# Side-chain preferences of a minibinder against a MerR type regulator

The target is a MerR type regulator from Bacillaceae, and the sequence used here may represent only one domain of it. The binding site combines a surface of β-strands with neighboring helices and loops.

Target sequence: ATLSLGLLETSNQGLDEEHQENEFEQITDAVNTFIYSIYDVRDDNREERQKDAELVVTKDMMERFFPETEEETTLSMEYRIKDINIYPSVEKESALVVFEGSTVNLNNGQREDNRITVEAFLQNEGEKWIVNDFKQIHAETLGS

The starting design is a helical minibinder of 77 residues: MLSDDEIIKLGLDLLDWIDSKNISESEARKFYDVLKEKYGDDGVEVLEIAIQAAKFGVSIKFFLDLLNSMAERRRRR

A model of the two together, with the target as the first chain:
């Protein structure tokens, strides 16, 4: 009886750790997709970004970033993500994201490197993690 | 109808407003109708440039270059 209880506790700890690792991966993957969908803005990729975002964000978030009625404007700059680091927390249901990339002035081709820090918030929907909010904490031009 | 100087002034005012009030991209876009009514398509374009500049944290020089490029496109018409 005592040995059975010890084995059960060991098995539960192993399953909990494996389950937590899978949730870290799920949060990381959802956040990665989310960040690219709202920040990796190119001349012709809005439809692709919208499809990607639908997989990983709530309906309210889709309405915030991809409203059906959008003013038609000429795109004057693009952004290219070059490096991204994601720090998920299952217990906080959130992730800190730090990424670097380049803005590109589409009128003259000039580029500027930057670093952006974001906190993404998620909810568990049983089979997957879905982004339901975010906060851009900081964006800064890199000096050289 | 906006002059080159007015485009620059409006852009700097909008960028300052977005930064000082910590206005999100989606909240700022709610003002497209107001700017279109007051300044036409030019106002909407300046607001979008300011939104993107704040979103990506561009330098003031980069931002002013975007606004000057807008002004140049308008003069060629």
């Amino acid at each position: 009886a005592t040995l059975s209880l010890g084995l059960l506790e060991t098995s539960n700890q192993g399953l909990d750790e494996e389950h937590q690792e899978n949730e870290f991966e799920q949060i990381t993957d959802a956040v990665n997709t989310f960040i690219y969908s709202i920040y990796d803005v190119r001349d012709d990729n809005r439809e692709e970004r919208q499809k990607d975002a639908e997989l990983v964000v709530t309906k309210d978030m889709m309405e915030r970033f991809f409203p059906e009625t959008e003013e038609e404007t000429t795109l004057s700059m693009e952004y290219r993500i070059k490096d991204i680091n994601i720090y998920p927390s299952v217990e906080k249901e959130s992730a800190l994201v730090v990424f670097e990339g380049s803005t590109v002035n589409l009128n003259n081709g000039q580029r500027e490197d930057n670093r952006i820090t974001v906190e993404a918030f998620l909810q568990n929907e049983g089979e997957k993690w879905i982004v339901n909010d975010f906060k851009q904490i900081h964006a800064e031009t890199l000096g050289s | 109808m906006l002059s080159d100087d007015e485009i620059i002034k409006l852009g700097l005012d909008l960028l300052d407003w977005i930064d000082s009030k910590n206005i999100s991209e989606s909240e700022a876009r709610k003002f497209y109708d107001v700017l279109k009514e007051k300044y036409g398509d030019d106002g909407v374009e300046v607001l979008e440039i300011a939104i993107q500049a704040a979103k990506f944290g561009v330098s003031i020089k980069f931002f002013l270059d975007l606004l000057n490029s807008m002004a140049e496109r308008r003069r060629r018409r």

All structures here are models, and every statement about binding rests on a computed assessment of the interface, not on measurement. Mutations are always in the binder. Each variant is built on, and compared with, the best design so far, called the incumbent.

## 1. Binder positions 36, 55 and 62

The variant carries arginine in place of Lys36, glutamine in place of Lys55 and tyrosine in place of Phe62. Lys36 grazes target Glu71, while Lys55 packs on target Tyr39 and hydrogen-bonds to the Ile38 backbone. Phe62 lies against target Thr103 to Asn105 and Gln110 to Glu112.

The combination is predicted to be severely damaging, and no reliable binding mode emerges. Glutamine may lack lysine's reach, or the tyrosine hydroxyl may fit poorly, but the effects cannot be separated.

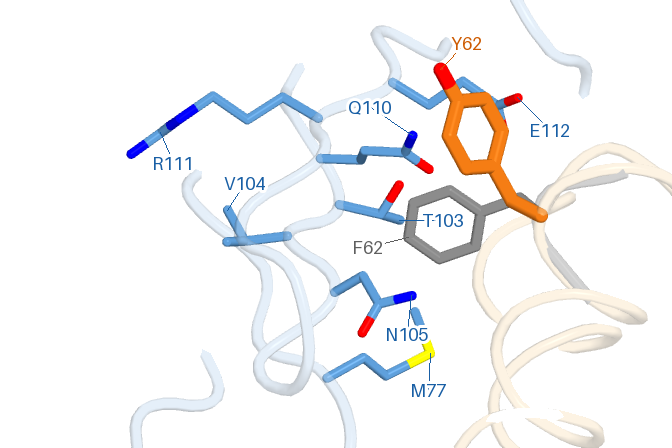
Tyrosine (orange) in place of Phe62 (gray) is overlaid on the incumbent's pose, with target residues in blue, including Thr103, Asn105 and Glu112. Each close-up shows one of several predicted models, with close polar atoms joined by dashes; the discussion ignores those that don't recur across predictions.

## 2. Binder position 33

Helix 2 receives lysine in place of Asp33, whose negative charge sits close to that of target Glu71.

The mutation is computed to be favorable, and the variant becomes the incumbent. Lys33 makes no steady target contact, so the benefit probably comes from removing repulsion.

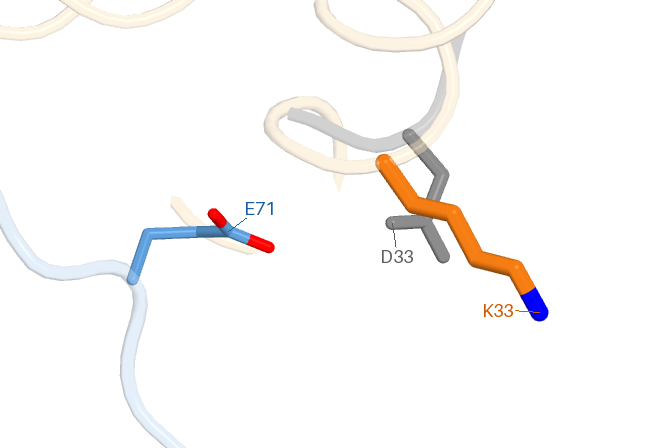
Lysine in place of Asp33 is shown with target Glu71.

## 3. Binder position 52

Here helix 3 has tryptophan in place of Gln52, which packs on target Met77.

The mutation is predicted to be tolerated, with no clear gain, and is not retained. The indole reaches target Val41 and Leu75 as well as Met77, and binder Arg29 gains a salt bridge to target Glu70. Added contacts evidently do not guarantee a higher rank.

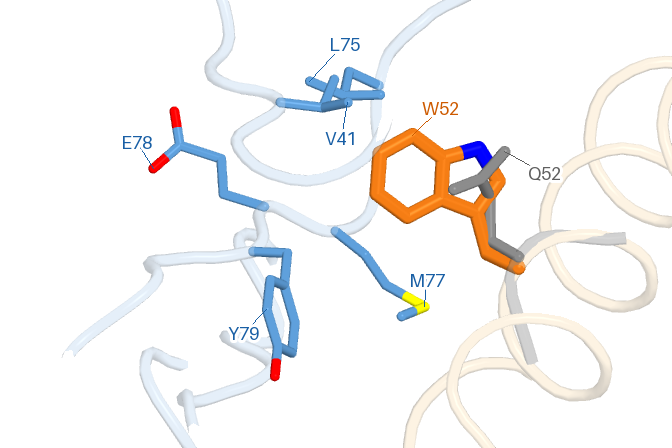
Tryptophan in place of Gln52 appears among target Val41, Leu75, Met77 and Tyr79.

## 4. Binder position 5

The mutation is glutamate in place of Asp5, a helix 1 residue with no steady target contact.

It is predicted to be harmless but no improvement, so the incumbent stays. Glu5 keeps the charge and likewise stays off the interface.

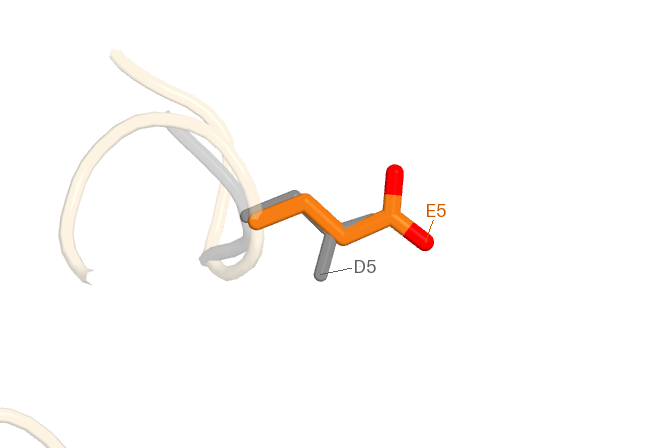
Glutamate in place of Asp5 is shown, with no target residue near enough to draw.

## 5. Binder positions 26, 52 and 58

This variant combines alanine in place of Ser26, tryptophan in place of Gln52 and threonine in place of Val58. The original residues pack on target Arg64, Met77 and Thr103, respectively.

It ranks higher, and all three mutations are carried forward. Trp52 now packs on target Val41, Met77, Glu78, Tyr79 and Thr103, also hydrogen-bonding to Thr103. Ala26 and Thr58 only brush the target. Elsewhere, binder Ile49 gains packing on target Met77, and binder Asp65 bonds to target Asn105 and Asn108.

Since tryptophan alone was neutral, the gain seems to need at least one companion mutation. Possibly Thr58, by releasing target Thr103, lets the indole settle there.

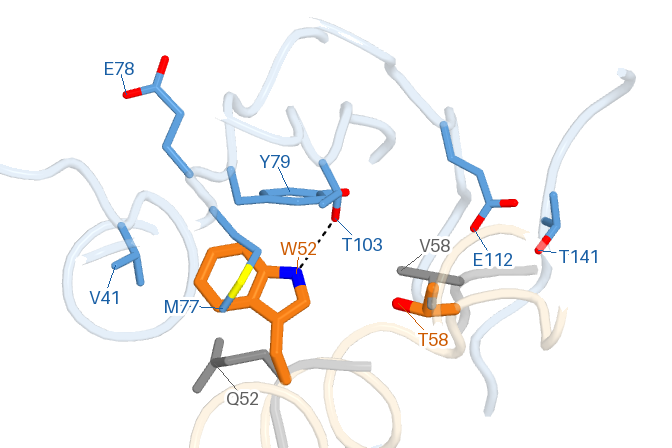
Tryptophan in place of Gln52 and threonine in place of Val58 are drawn with target Val41, Met77, Tyr79, Thr103 and Glu112.

## 6. Binder positions 52 and 69

The mutations are tyrosine in place of Trp52, which spans the target patch from Val41 to Thr103, and alanine in place of Ser69, which hydrogen-bonds to target Asn105 and Asn107.

Together they are computed to be strongly unfavorable and are dropped. Tyr52 retains only the packing on target Met77, and Ala69 touches target Asn107 but has no hydroxyl to bond with. Either the reduced ring coverage or the missing hydrogen bonds could be responsible.

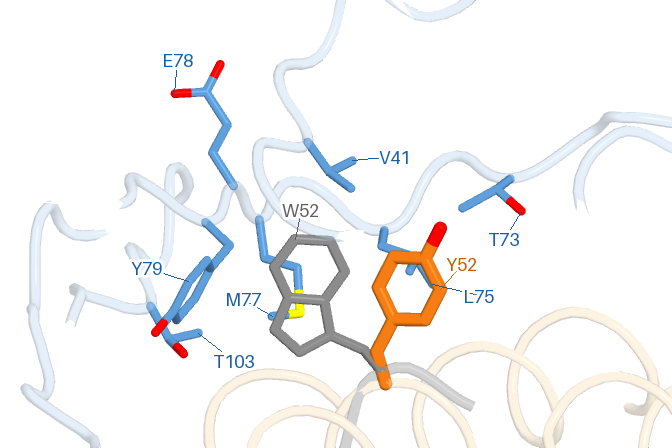
Tyrosine in place of Trp52 is shown with target Val41, Met77, Tyr79 and Thr103.

## 7. Binder positions 48 and 62

The variant has isoleucine in place of Glu48, which skims target Met77, and histidine in place of Phe62, which rests on target Thr103 and Gln110 to Glu112.

It ranks far lower, and the model cannot place it with confidence. A smaller, more polar ring may cover the strands poorly, although Ile48 could also contribute.

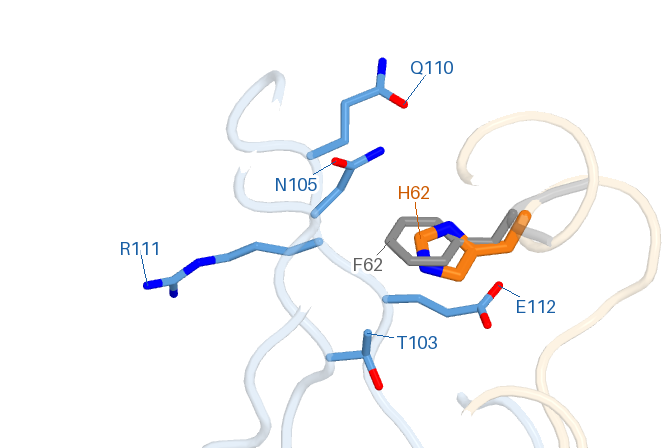
Histidine in place of Phe62 is overlaid on the incumbent's pose beside target Thr103 and Gln110 to Glu112.

## 8. Binder positions 56, 58 and 62

Here the binder takes histidine in place of Phe56, valine in place of Thr58 and leucine in place of Phe62. Phe56 packs on target Tyr39, Tyr79 and Ile116, Thr58 grazes target Glu112, and Phe62 covers target Thr103 and the adjacent strand.

The set is predicted to be very harmful, leaving no dependable pose. Valine was compatible with docking in the starting design, so suspicion falls mainly on the loss of the large, nonpolar phenyl rings.

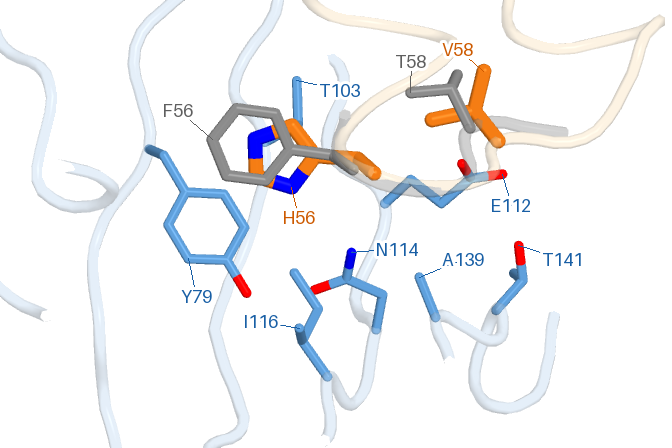
Histidine in place of Phe56 and valine in place of Thr58 are overlaid on the incumbent's pose near target Tyr79, Thr103, Glu112 and Ile116.

## 9. Binder positions 62 and 73

Helix 4 receives tyrosine in place of Phe62, still resting on the target strands, and methionine in place of Arg73, which hydrogen-bonds to target Ser76 and Asn107.

The pair ranks far below the incumbent, again without a credible pose. Methionine cannot reproduce arginine's hydrogen bonds. Still, every replacement of Phe62 has accompanied this result, suggesting a need for phenylalanine even though none was tested alone.

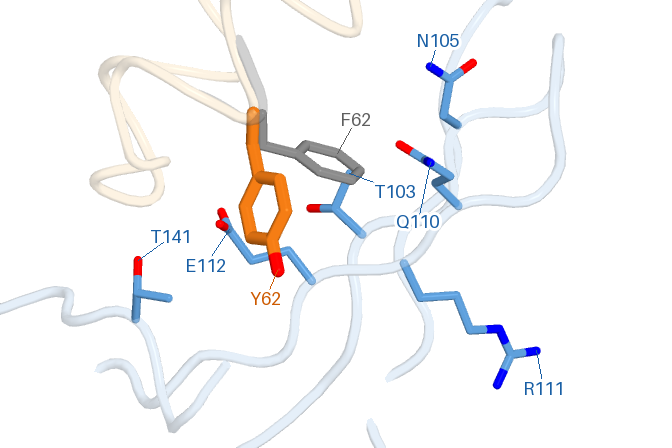
Tyrosine in place of Phe62 is overlaid on the incumbent's pose against target Thr103, Asn105 and Gln110 to Glu112.

## 10. Binder position 26

The variant introduces glutamine in place of Ala26, which lightly touches target Arg64.

The change is predicted to be tolerated, with the rank essentially unchanged, and alanine stays. Gln26 packs on target Arg64 and Phe65, but this apparently peripheral contact adds little.

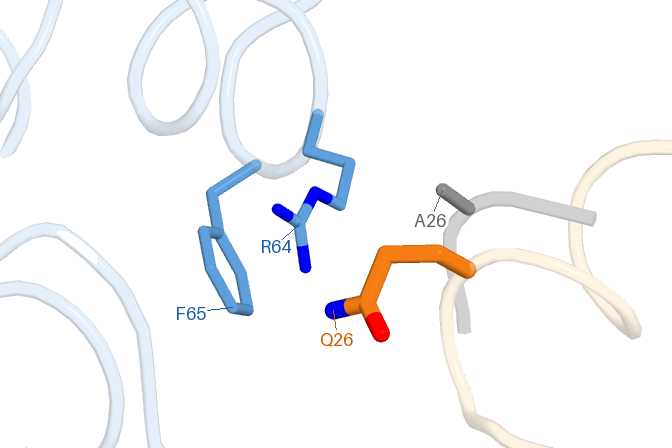
Glutamine in place of Ala26 is shown with target Arg64 and Phe65.

## 11. Binder positions 24 and 63

The mutations are glutamate in place of Ser24, in a loop, and leucine in place of Phe63, in helix 4. Neither original residue contacts the target steadily.

The pair is predicted to be advantageous and becomes the incumbent. Glu24 forms a salt bridge with target Arg64, while Leu63 remains off the interface. Charge pairing is the likelier explanation, although an indirect effect of leucine cannot be excluded.

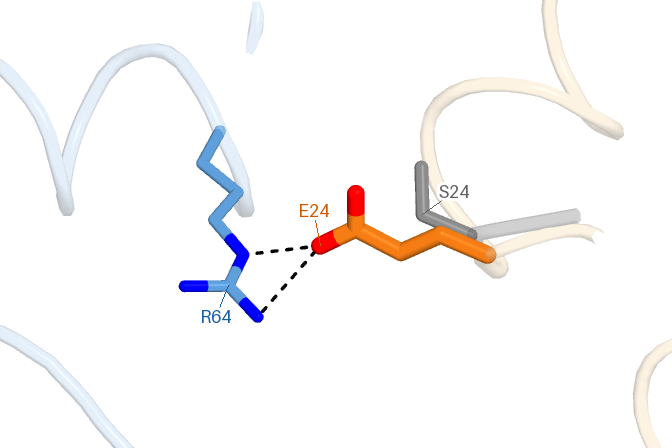
Glutamate in place of Ser24 is drawn with target Arg64.

## 12. Binder positions 32, 65 and 66

This variant has tryptophan in place of Tyr32, glutamine in place of Asp65 and aspartate in place of Leu66. Tyr32 brushes target Glu70, Asp65 hydrogen-bonds to target Asn105 and Asn108, and Leu66 packs on target Met77 and Asn105.

The result is computed to be highly unfavorable. Trp32 packs on target Glu71 and Asp66 bonds to target Asn105, but Gln65 keeps only its packing on target Gln110. Binder Ser69 and Arg73 also lose bonds to the target asparagines, suggesting that the polar network along helix 4 is disrupted.

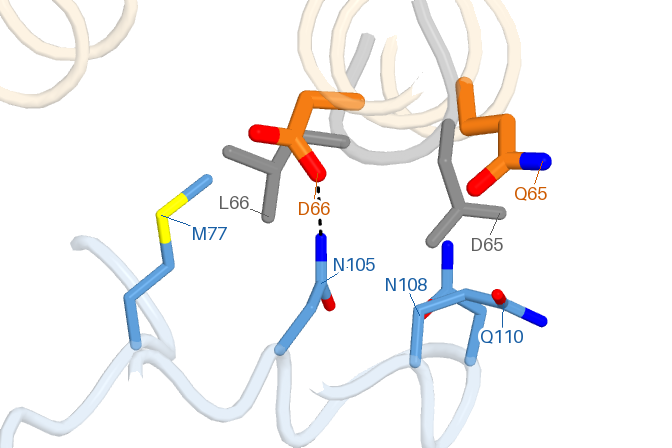
Aspartate in place of Leu66 and glutamine in place of Asp65 appear with target Met77, Asn105, Asn108 and Gln110.

## 13. Binder positions 21, 32 and 66

Proline in place of Lys21, which has no steady target contact, accompanies tryptophan in place of Tyr32, near target Glu70, and aspartate in place of Leu66, on target Met77 and Asn105.

The variant ranks much lower, and its pose shifts. Trp32 again meets target Glu71, while Asp66 bonds to target Asn105 but leaves Met77. Binder Asp65 loses its asparagine bonds. Proline may distort helix 1, though the mutations shared with the preceding variant are also suspect.

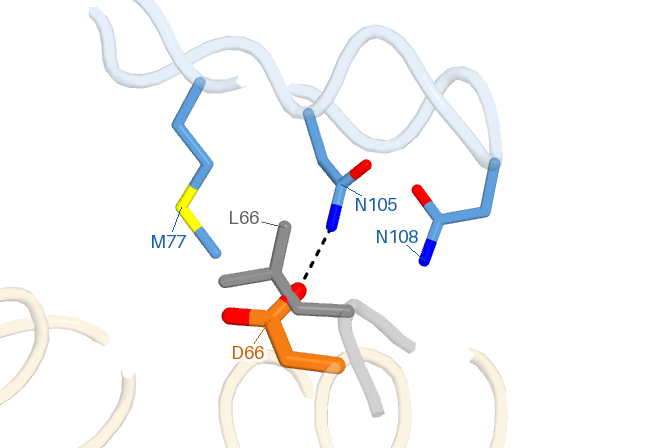
Aspartate in place of Leu66 is shown with target Met77, Asn105 and Asn108.

## 14. Binder positions 44, 48 and 59

The binder receives threonine in place of Val44, glutamine in place of Glu48 and leucine in place of Ser59. Val44 and Glu48 only skim the target around Thr73, whereas Ser59 hydrogen-bonds to target Glu112 through both backbone and side chain.

A large harmful effect is predicted, and no trustworthy pose remains. Leucine is the most plausible cause, since it replaces a bonding hydroxyl with nonpolar bulk, but it is not isolated.

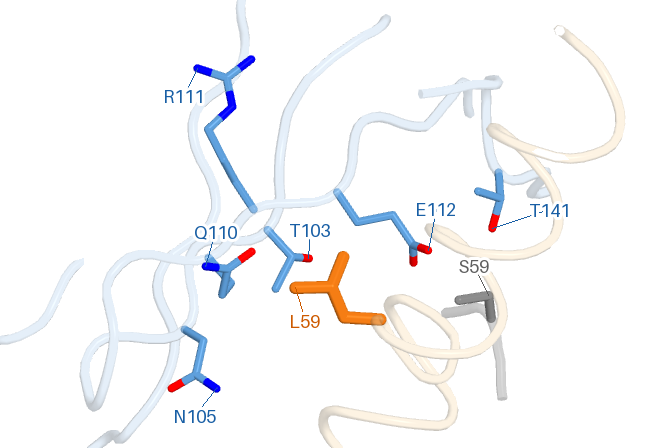
Leucine in place of Ser59 is overlaid on the incumbent's pose near target Glu112 and Thr141.

## 15. Binder position 45

Helix 3 takes phenylalanine in place of Glu45, which hydrogen-bonds to target Ser76.

This mutation alone is predicted to be severely damaging. The ring merely grazes target Thr74, the pose shifts, and binder Ile49 and Asp65 lose contacts with the target. The glutamate's bond may help hold the binder in register.

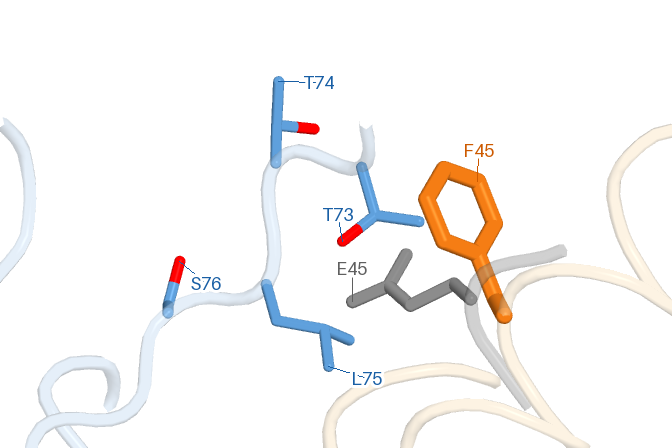
Phenylalanine in place of Glu45 is drawn beside target Thr73 to Ser76.

## 16. Binder position 66

The sole mutation is aspartate in place of Leu66, which packs on target Met77 and Asn105.

The variant ranks lower and is set aside. Asp66 still touches Met77 and bonds to Asn105, but binder Asp65 and Ser69 lose their own bonds to that asparagine. The carboxylate probably competes with its neighbors and suits methionine poorly. The steeper declines in variants 12 and 13 suggest that their other mutations, perhaps the shared Trp32, added harm.

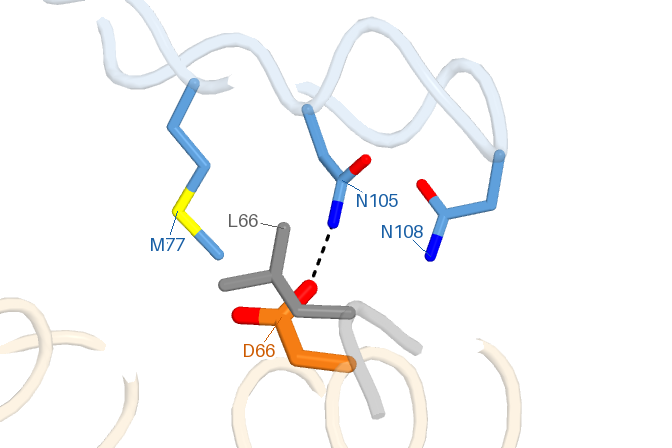
Aspartate in place of Leu66 appears with target Met77, Asn105 and Asn108.

## 17. Binder positions 22 and 45

The variant pairs glycine in place of Asn22, a loop residue without steady target contact, with lysine in place of Glu45, the partner of target Ser76.

It is computed to be unfavorable, and the incumbent stands. Lys45 only brushes target Thr74 and Leu75, and binder Ile49 and Asp65 lose contacts as they did with Phe45. The missing Ser76 bond is a plausible common cause, although glycine's share is unknown.

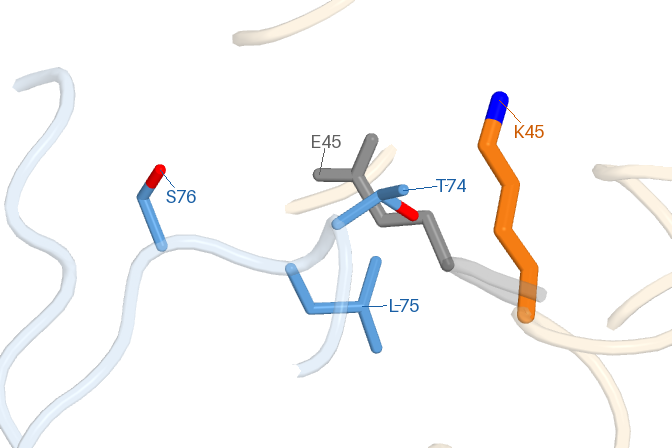
Lysine in place of Glu45 is shown with target Thr74, Leu75 and Ser76.

## The best design and what the target wants

The best design is variant 11, which carries Glu24, Ala26, Lys33, Trp52, Thr58 and Leu63. It ranks far higher than the starting design, and its predicted interface is confident.

Final sequence: MLSDDEIIKLGLDLLDWIDSKNIEEAEARKFYKVLKEKYGDDGVEVLEIAIWAAKFGTSIKFLLDLLNSMAERRRRR

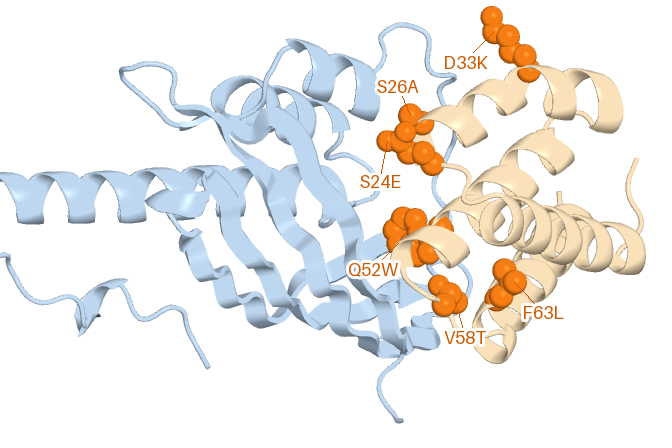
The final complex shows the target in pale blue and the binder in pale orange, with side chains that differ from the start as orange spheres.

The predictions favor an aromatic center on the binder: Trp52 across target Val41, Met77, Tyr79 and Thr103, Phe56 against target Tyr39, Tyr79 and Ile116, and Phe62 over target Thr103 and Gln110 to Glu112. Much of this evidence comes from combined mutations, and tryptophan helps only as part of a set. Aliphatic side chains at binder positions 49 and 66 flank target Met77.

Around this center, the models favor specific polar partners. Binder Glu45 bonds to target Ser76, Ser59 to target Glu112, and Lys55 to the target backbone at Ile38. Binder Asp65, Ser69 and Arg73 engage the target's Asn105, Asn107 and Asn108. At the edge, complementary charges pair binder Glu24 with target Arg64 and binder Arg29 with target Glu70.

The predictions argue against an acid at binder position 33 or 66, against trading Glu45 for a bulky or basic residue and, less directly, against replacing the aromatic residues or Ser59. The changes tried singly at binder positions 5 and 26 make little predicted difference.